# Nanobody design against Acinetobacter Tdi1

The target is a T6SS immunity protein Tdi1 domain-containing protein from Acinetobacter.

Target sequence: MAVFWLINPVDYEDILELCLKDTDFTQHDDFYVIARTAFGKLLVTSKETDSNLTIDIINMRIFPSINENRNFSEEDHMSSFLSTILIKGKKESIDAYDQNGKLLFDRCLTNLGELTEDQIYAFEPPAVLGGPQIIENMKKVDLFQYIPFVAQLDKFQVMLDISKEVDRLSIKPKS

Starting nanobody, numbered sequentially like the target: QVQLQESGGGLVQPGGSLRLSCAASGTTVEESVLGWYRQAPGKERELVASIARYDYTYYAESVEGRFTISRDNVKNTLYLQMNSLKPEDTAMYYCRDHRSGSWGQGTQVTVSS

The two are predicted to dock like this:
Amino acid sequence: MAVFWLINPVDYEDILELCLKDTDFTQHDDFYVIARTAFGKLLVTSKETDSNLTIDIINMRIFPSINENRNFSEEDHMSSFLSTILIKGKKESIDAYDQNGKLLFDRCLTNLGELTEDQIYAFEPPAVLGGPQIIENMKKVDLFQYIPFVAQLDKFQVMLDISKEVDRLSIKPKS
Amino acid sequence: QVQLQESGGGLVQPGGSLRLSCAASGTTVEESVLGWYRQAPGKERELVASIARYDYTYYAESVEGRFTISRDNVKNTLYLQMNSLKPEDTAMYYCRDHRSGSWGQGTQVTVSS
Repeated sequence: MAVFWLINPVDYEDILELCLKDTDFTQHDDFYVIARTAFGKLLVTSKETDSNLTIDIINMRIFPSINENRNFSEEDHMSSFLSTILIKGKKESIDAYDQNGKLLFDRCLTNLGELTEDQIYAFEPPAVLGGPQIIENMKKVDLFQYIPFVAQLDKFQVMLDISKEVDRLSIKPKS
Repeated sequence: QVQLQESGGGLVQPGGSLRLSCAASGTTVEESVLGWYRQAPGKERELVASIARYDYTYYAESVEGRFTISRDNVKNTLYLQMNSLKPEDTAMYYCRDHRSGSWGQGTQVTVSS
């Protein structure tokens, strides 16, 4: 079951710029999109560092991570990132959940049919505008129209991968 | 500080047209994410259309193809061109600036024969 697409990074440059514009990542011009999911989640890697980003359009969140295999070439680095996402975080990385915690991909495929290269399944209205995250609100949309619009509606929240050590210290997240 | 003033509502027959205006101050329409919402009596407010930088737009399915959102950066004004109006478009229409959360006072649109 294919739930992601390898893409041409050039086609996604404007999208990425909009997603990162209010984050600290704008000071690292070497990020590029390598893949997207059926729900418009963007898989992003760096040319210069071992940093990766996963960008969740539905909830306006960015999940930074570190590639553990730093001795690889750029192509091996990208393949290692994709393997890590697909193996370790398969459901959370490539599918989406409705507001009751139920998976969406198979239901979207049944109800709406297959996606073209330029389409995603997306909530209408977008969740960031208060729309319920229910299957009845899922539509096929042009990702090059939908994502740039949604990316401007609010700031993306960077989700700190600060481990159990930080939780033990009771550090409050930046709001 | 962001202030929004709607105008252009009225009574129109089914199939008719109206253009709503939203004059903005305290923000620039070119740099803002602005939207039109509507609320019919007894219903929840719903997003009708929105526009962001670089003219990226969103339309609710119920109005797509009939309504057009636009802006005039010189006049600092947001517009909603409403064509092929139906009785179910009857509502109070509100302009919103999404970043500040500011609302206008609303303008009534009534579609009735």

All structures and binding effects here are model predictions, not experimental findings.

## E31→I, V33→A and R53→I

With these swaps, the binder appears in the model to bind the target more tightly. The starting design has no reliable pose, whereas this candidate settles against a target helix. In CDR1, I31 makes a backbone hydrogen bond to target Q152, and A33 packs against that residue. In CDR2, I53 lies against target P148 and Q152 and also bonds to Q152 through the backbone. Shedding charge and bulk may allow this close approach, although no single swap can be credited. The candidate becomes the template for further swaps.

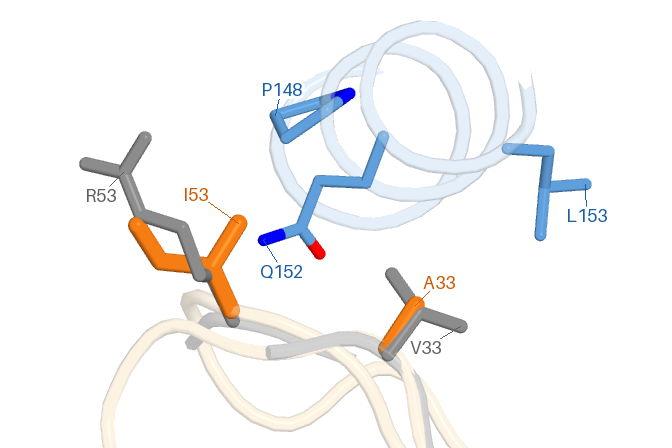
R53→I and V33→A near target P148, Q152 and L153, with the old binder laid onto the new pose; old side chains are gray, new ones orange and target residues blue. Throughout, dashed lines are the polar contacts of just the one model drawn; the discussion ignores those that don't recur across predictions.

## Y54→G, D55→G and Y58→I

Given these CDR2 swaps, the candidate is expected to fall far short of the template in binding. In the template, Y54 makes a backbone hydrogen bond to target Q145 and covers P148, D55 only grazes Q145, and Y58 rests on target E124 and P125. The candidate has no dependable pose, perhaps because glycine removes the Y54 ring and loosens the loop. The template stays.

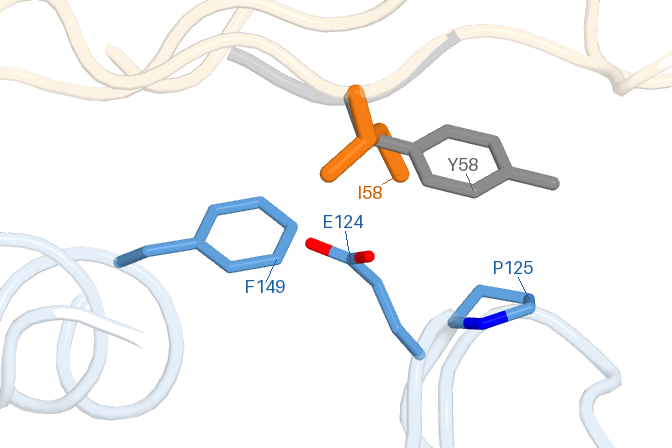
Y58→I near target E124, P125 and F149, overlaid on the template's pose.

## I53→H, D55→N and R99→N

These swaps are predicted to be highly detrimental to binding. In the template's CDR3, R99 forms a salt bridge with target D22 and packs against D154, despite the like charge of target K21 nearby. Asparagine is too short and uncharged to replace that bridge, while histidine changes the shape presented to target P148 and Q152. Either could explain why no clear pose emerges, and the swaps are dropped.

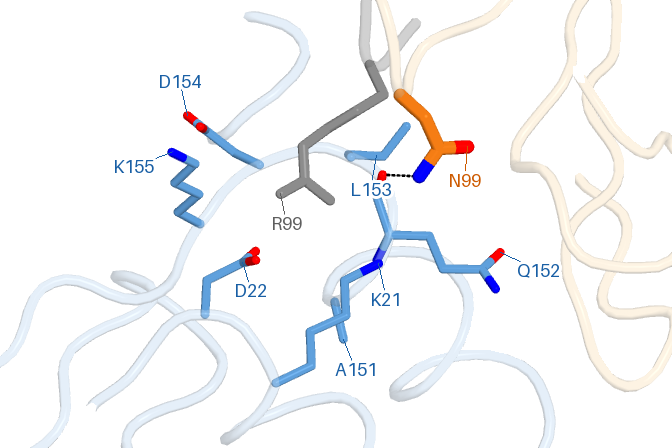
R99→N among target K21, D22, Q152 and D154.

## I53→F, Y54→M and Y56→F

Relative to the template, the computed affinity of this candidate is sharply lowered. The template's Y56 hydrogen-bonds to target E124 and packs against Q145, Y146 and F149. Phenylalanine keeps the ring but lacks the hydroxyl that can bond to a carboxylate. Binder position 53 also gains bulk and position 54 loses its ring, so the uncertain pose has several possible causes. The template is kept.

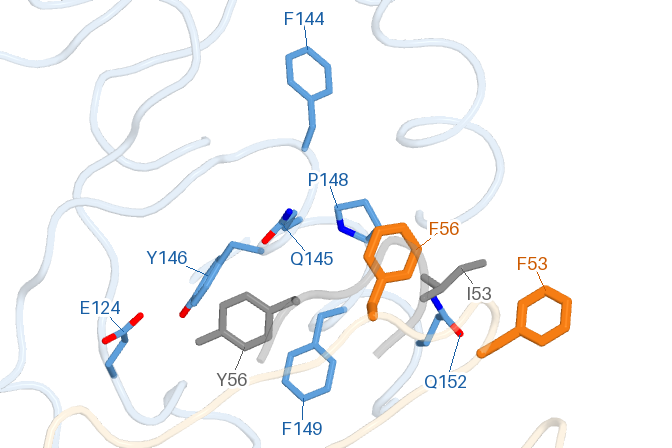
Y56→F and I53→F near target E124, Y146, F149 and Q152.

## I31→T, D55→N and Y56→W

With these swaps, modelled binding appears much weaker, and the template stands. No pose is well defined. Tryptophan is larger than the binder's Y56 and places its hydrogen-bond donor differently, so it may fit poorly between target E124 and the helix. The swaps at I31, which bonds to target Q152, and at the peripheral D55 may also contribute.

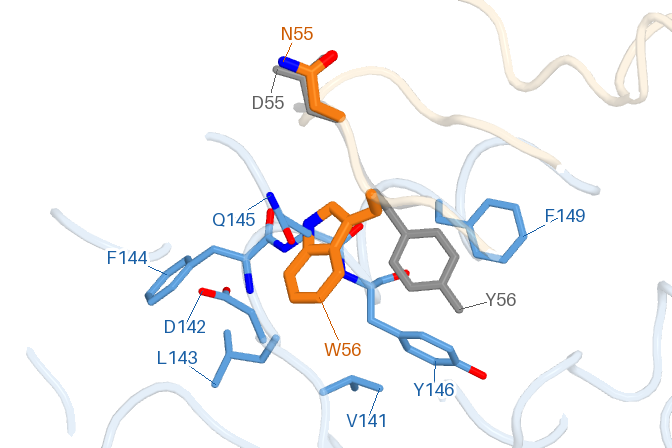
Y56→W and D55→N near target Q145, Y146 and F149, overlaid on the template's pose.

## Y54→G, Y58→V and G101→N

This candidate is expected to fall short of the template in binding, and it is set aside. It does retain a pose. Binder V58 packs against target P125 and F149, framework L47 reaches P125, and R99 reaches Q152. However, G54 makes no lasting contact, I31 loses its bond to target Q152, and I53 leaves P148. Position 101 in CDR3 has no stable contact before or after. The losses along the helix appear to outweigh the gains.

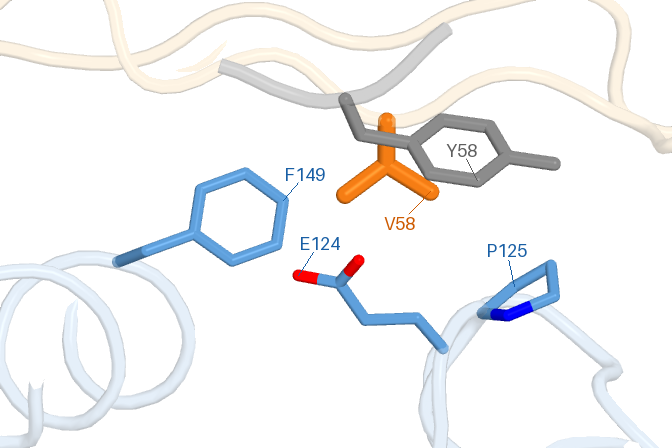
Y58→V beside target E124, P125 and F149.

## E30→R, D55→G and Y58→I

Applied to the template, these swaps are predicted to be highly beneficial for binding. I58 keeps the tyrosine's contacts with target E124 and P125 and adds L129 and F149, a largely nonpolar patch suited to a branched hydrocarbon. Binder A33 gains packing against target F149 and a backbone-to-backbone hydrogen bond with Q152, and L47 meets P125. In exchange, I31 loses its bond to Q152, A52 eases away from F149, and I53 leaves P148.

Neither R30 in CDR1 nor G55 touches the target consistently, so the contacts do not explain their role. D55→G and Y58→I fared badly alongside Y54→G, which suggests that Y54 matters, although E30→R also distinguishes the two candidates. This one becomes the template.

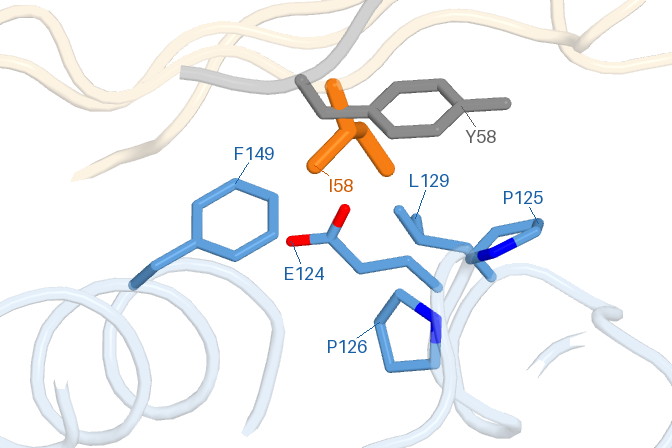
Y58→I among target E124, P125, L129 and F149.

## A33→V, Y54→K and G55→D

The predicted affinity is greatly lowered by these swaps, which are discarded. The template's A33 nestles against target F149, Q152 and L153, where valine may crowd the backbone bond. Its Y54 now bonds to the backbone of target Q145 and F149 and lies along the helix, a role that flexible, charged lysine is unlikely to fill. The candidate has no reliable pose.

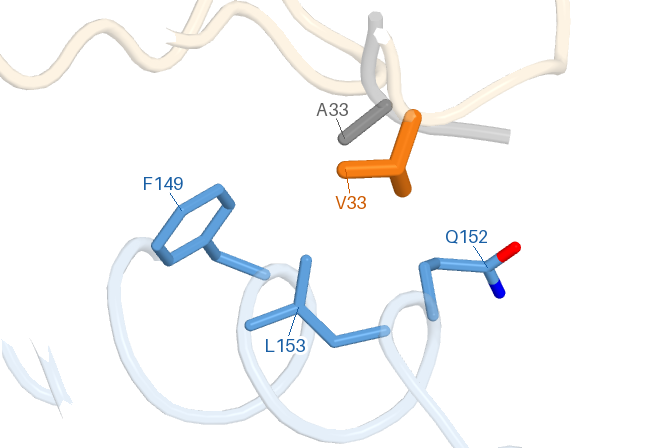
A33→V beside target F149, Q152 and L153.

## S32→L and I58→T

With this pair, the binder appears in the model to bind far less tightly, so the template remains. S32 in CDR1 only brushes target Q152, and there may be little room for leucine. Threonine keeps the branching of I58 but brings a hydroxyl to the nonpolar patch of target P125, L129 and F149. Either could account for the loss of a clear pose.

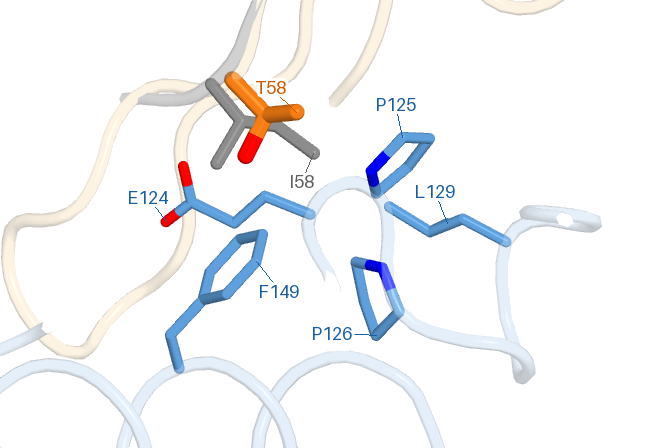
I58→T near target P125, L129 and F149, overlaid on the template's pose.

## S32→A, I53→R and I58→Y

Given these swaps, the candidate is expected to bind far more weakly than the template, and it is dropped. No settled pose is found. Two swaps restore starting residues, placing a long, charged arginine by target Q152 and a broad ring where I58 meets L129 and F149. An earlier template accommodated Y58, so that ring alone need not prevent docking.

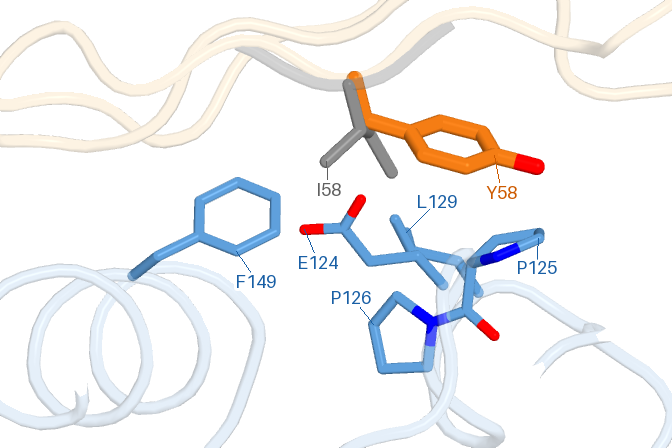
I58→Y near target E124, P125, L129 and F149, overlaid on the template's pose.

## A33→N, A52→I and I58→Y

This combination is predicted to be very detrimental to binding and is not kept. Both binder alanines lie near target F149 and Q152, A33 closely and A52 in CDR2 only lightly. Enlarging them may hold the binder off the helix, compounding the loss of the I58 packing and leaving the pose uncertain.

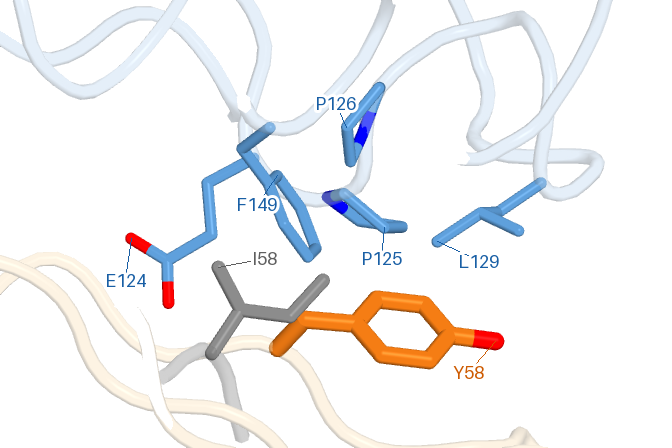
I58→Y beside target P125, L129 and F149.

## A33→V, I53→L and Y54→I

Relative to the template, computed affinity is much lowered, and the swaps are discarded. All three new residues are hydrophobic, yet no dependable pose results. Shape probably matters more than greasiness along the target helix: valine adds bulk near F149, leucine shifts the branch point beside Q152, and isoleucine lacks the ring and hydroxyl of the binder's Y54.

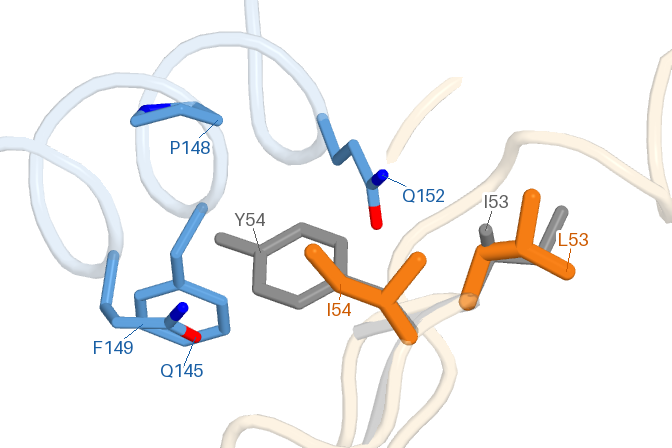
Y54→I and I53→L near target Q145, P148, F149 and Q152, overlaid on the template's pose.

## Y54→V and Y56→W

With both tyrosines replaced, modelled binding appears far weaker, and the template is unchanged. Together they cover the target helix from Q145 to Q152 and bond to its backbone and to E124. Valine shrinks one side chain, tryptophan enlarges the other, and both hydroxyls disappear, which plausibly explains the lack of a defined pose.

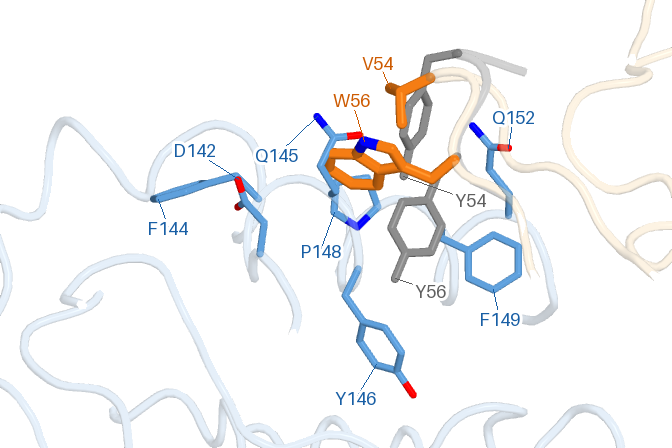
Y56→W and Y54→V near target Q145, Y146, P148 and F149, overlaid on the template's pose.

## S50→G, I58→T and R99→T

This candidate is expected to fall well short of the template in binding and is set aside. Binder S50 in CDR2 and I58 both pack against target F149, and their replacements offer it less surface. R99 pairs with target D22, bonds to the backbone of A151 and lies along Q152, L153 and D154, a span that threonine probably cannot cover. No firm pose remains.

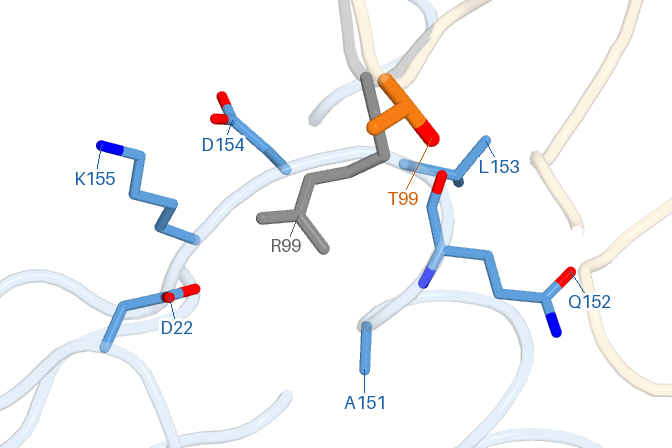
R99→T near target D22, A151 and D154, overlaid on the template's pose.

## I53→V, Y56→N and R99→D

These swaps are predicted to harm binding severely, so the template stays. Aspartate replaces the R99 salt bridge with a negative charge facing target D22 and D154, where repulsion is likely. Asparagine removes the Y56 ring from target Y146 and F149, and valine trims the contact with Q152. The candidate lacks a reliable pose.

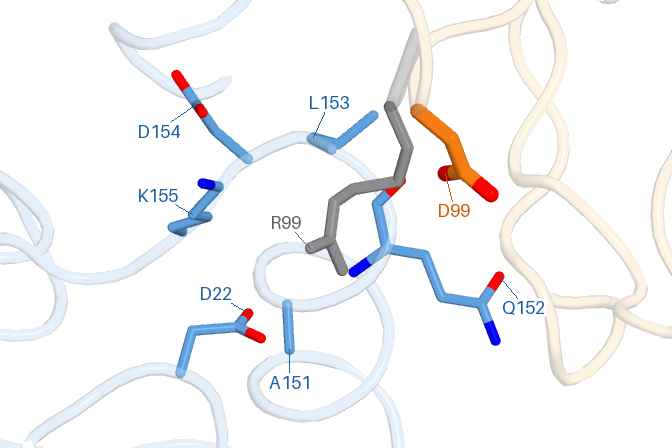
R99→D near target D22, A151 and D154, overlaid on the template's pose.

## I53→N and G101→N

Relative to the template, the predicted affinity is raised. Binder N53 retains the isoleucine's packing and backbone bond with target Q152 and adds a further hydrogen bond to it. Asparagine and glutamine pair well because each amide can both donate and accept. N101 has no lasting target contact, so N53 is the likelier source of the gain, although neither swap is tested alone. The candidate becomes the template.

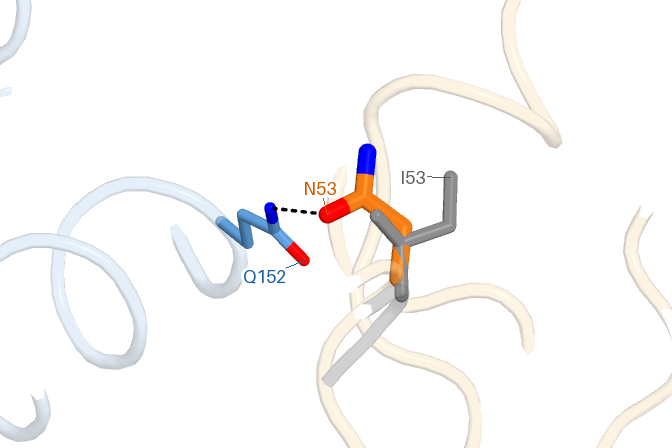
I53→N beside target Q152.

## A33→R, N53→S and R99→L

With these swaps, the binder appears in the model to bind much less tightly, and they are dropped. Arginine probably overfills the space that A33 occupies by target F149 and L153. Serine may be too short to reproduce the bonding of N53 to target Q152, and leucine cannot form a salt bridge with D22. No clear pose emerges.

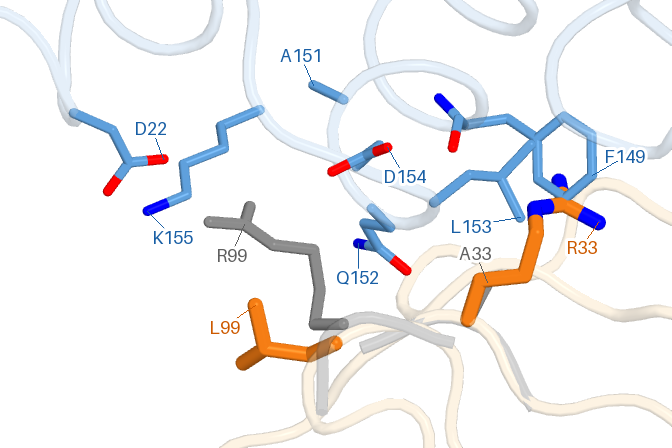
R99→L and A33→R near target D22, F149, Q152 and L153, overlaid on the template's pose.

## A33→M, N53→A and I58→S

Given these swaps, the candidate is expected to fall far short of the template in binding, and it is not kept. Methionine again enlarges binder position 33, alanine removes the amide facing target Q152, and serine gives up most of the hydrocarbon against P125 and F149. Any of these could explain the undefined pose.

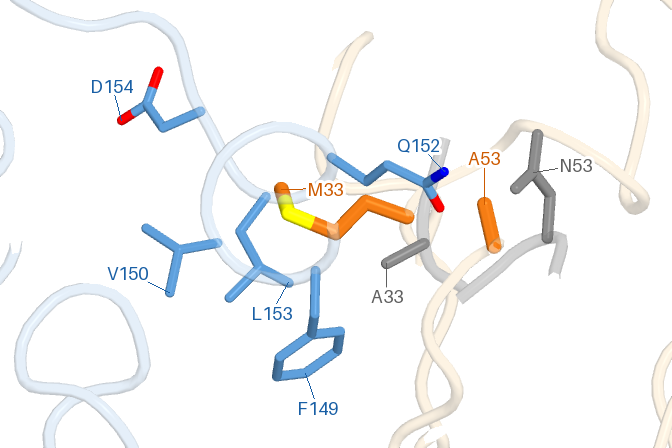
A33→M and N53→A near target F149, Q152 and L153, overlaid on the template's pose.

## What the predictions favor for this target

The best design carries E30→R, E31→I, V33→A, R53→N, D55→G, Y58→I and G101→N. It has a confidently modelled interface and is predicted to bind far better than the starting nanobody.

Final sequence: QVQLQESGGGLVQPGGSLRLSCAASGTTVRISALGWYRQAPGKERELVASIANYGYTIYAESVEGRFTISRDNVKNTLYLQMNSLKPEDTAMYYCRDHRSNSWGQGTQVTVSS

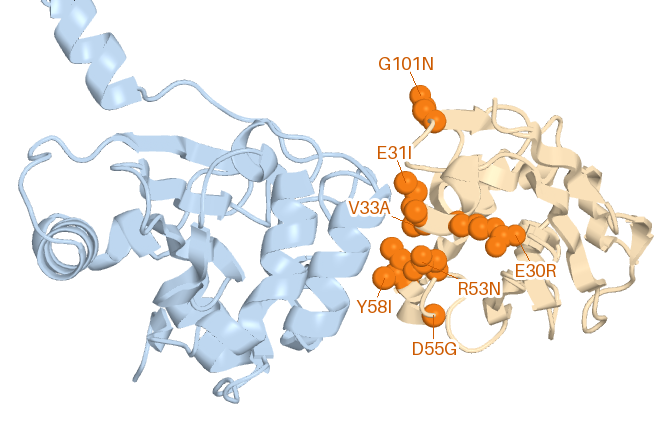
The whole final complex, with the target pale blue, the binder pale orange and side chains that differ from the start as orange spheres.

The predictions favor a close fit to the target helix from Q145 to L153, especially F149 and Q152. On the binder, this means a small alanine at 33 that permits backbone pairing with Q152, small neighbors at 50 and 52, and an asparagine at 53 to bond with Q152. Tyrosines at 54 and 56 supply rings for packing, along with hydrogen bonds to the helix backbone and target E124.

Around the helix, the predictions favor isoleucine at binder position 58 against target P125 and F149, and arginine at 99 to reach target D22. Binder L47 and H98 add packing against target L129 and L153, respectively.

The swaps to avoid are those that enlarge position 33, replace either tyrosine, put a small polar residue at 58 or remove the positive charge at 99. Because every candidate combines swaps, these preferences are inferred from recurring patterns and modelled contacts.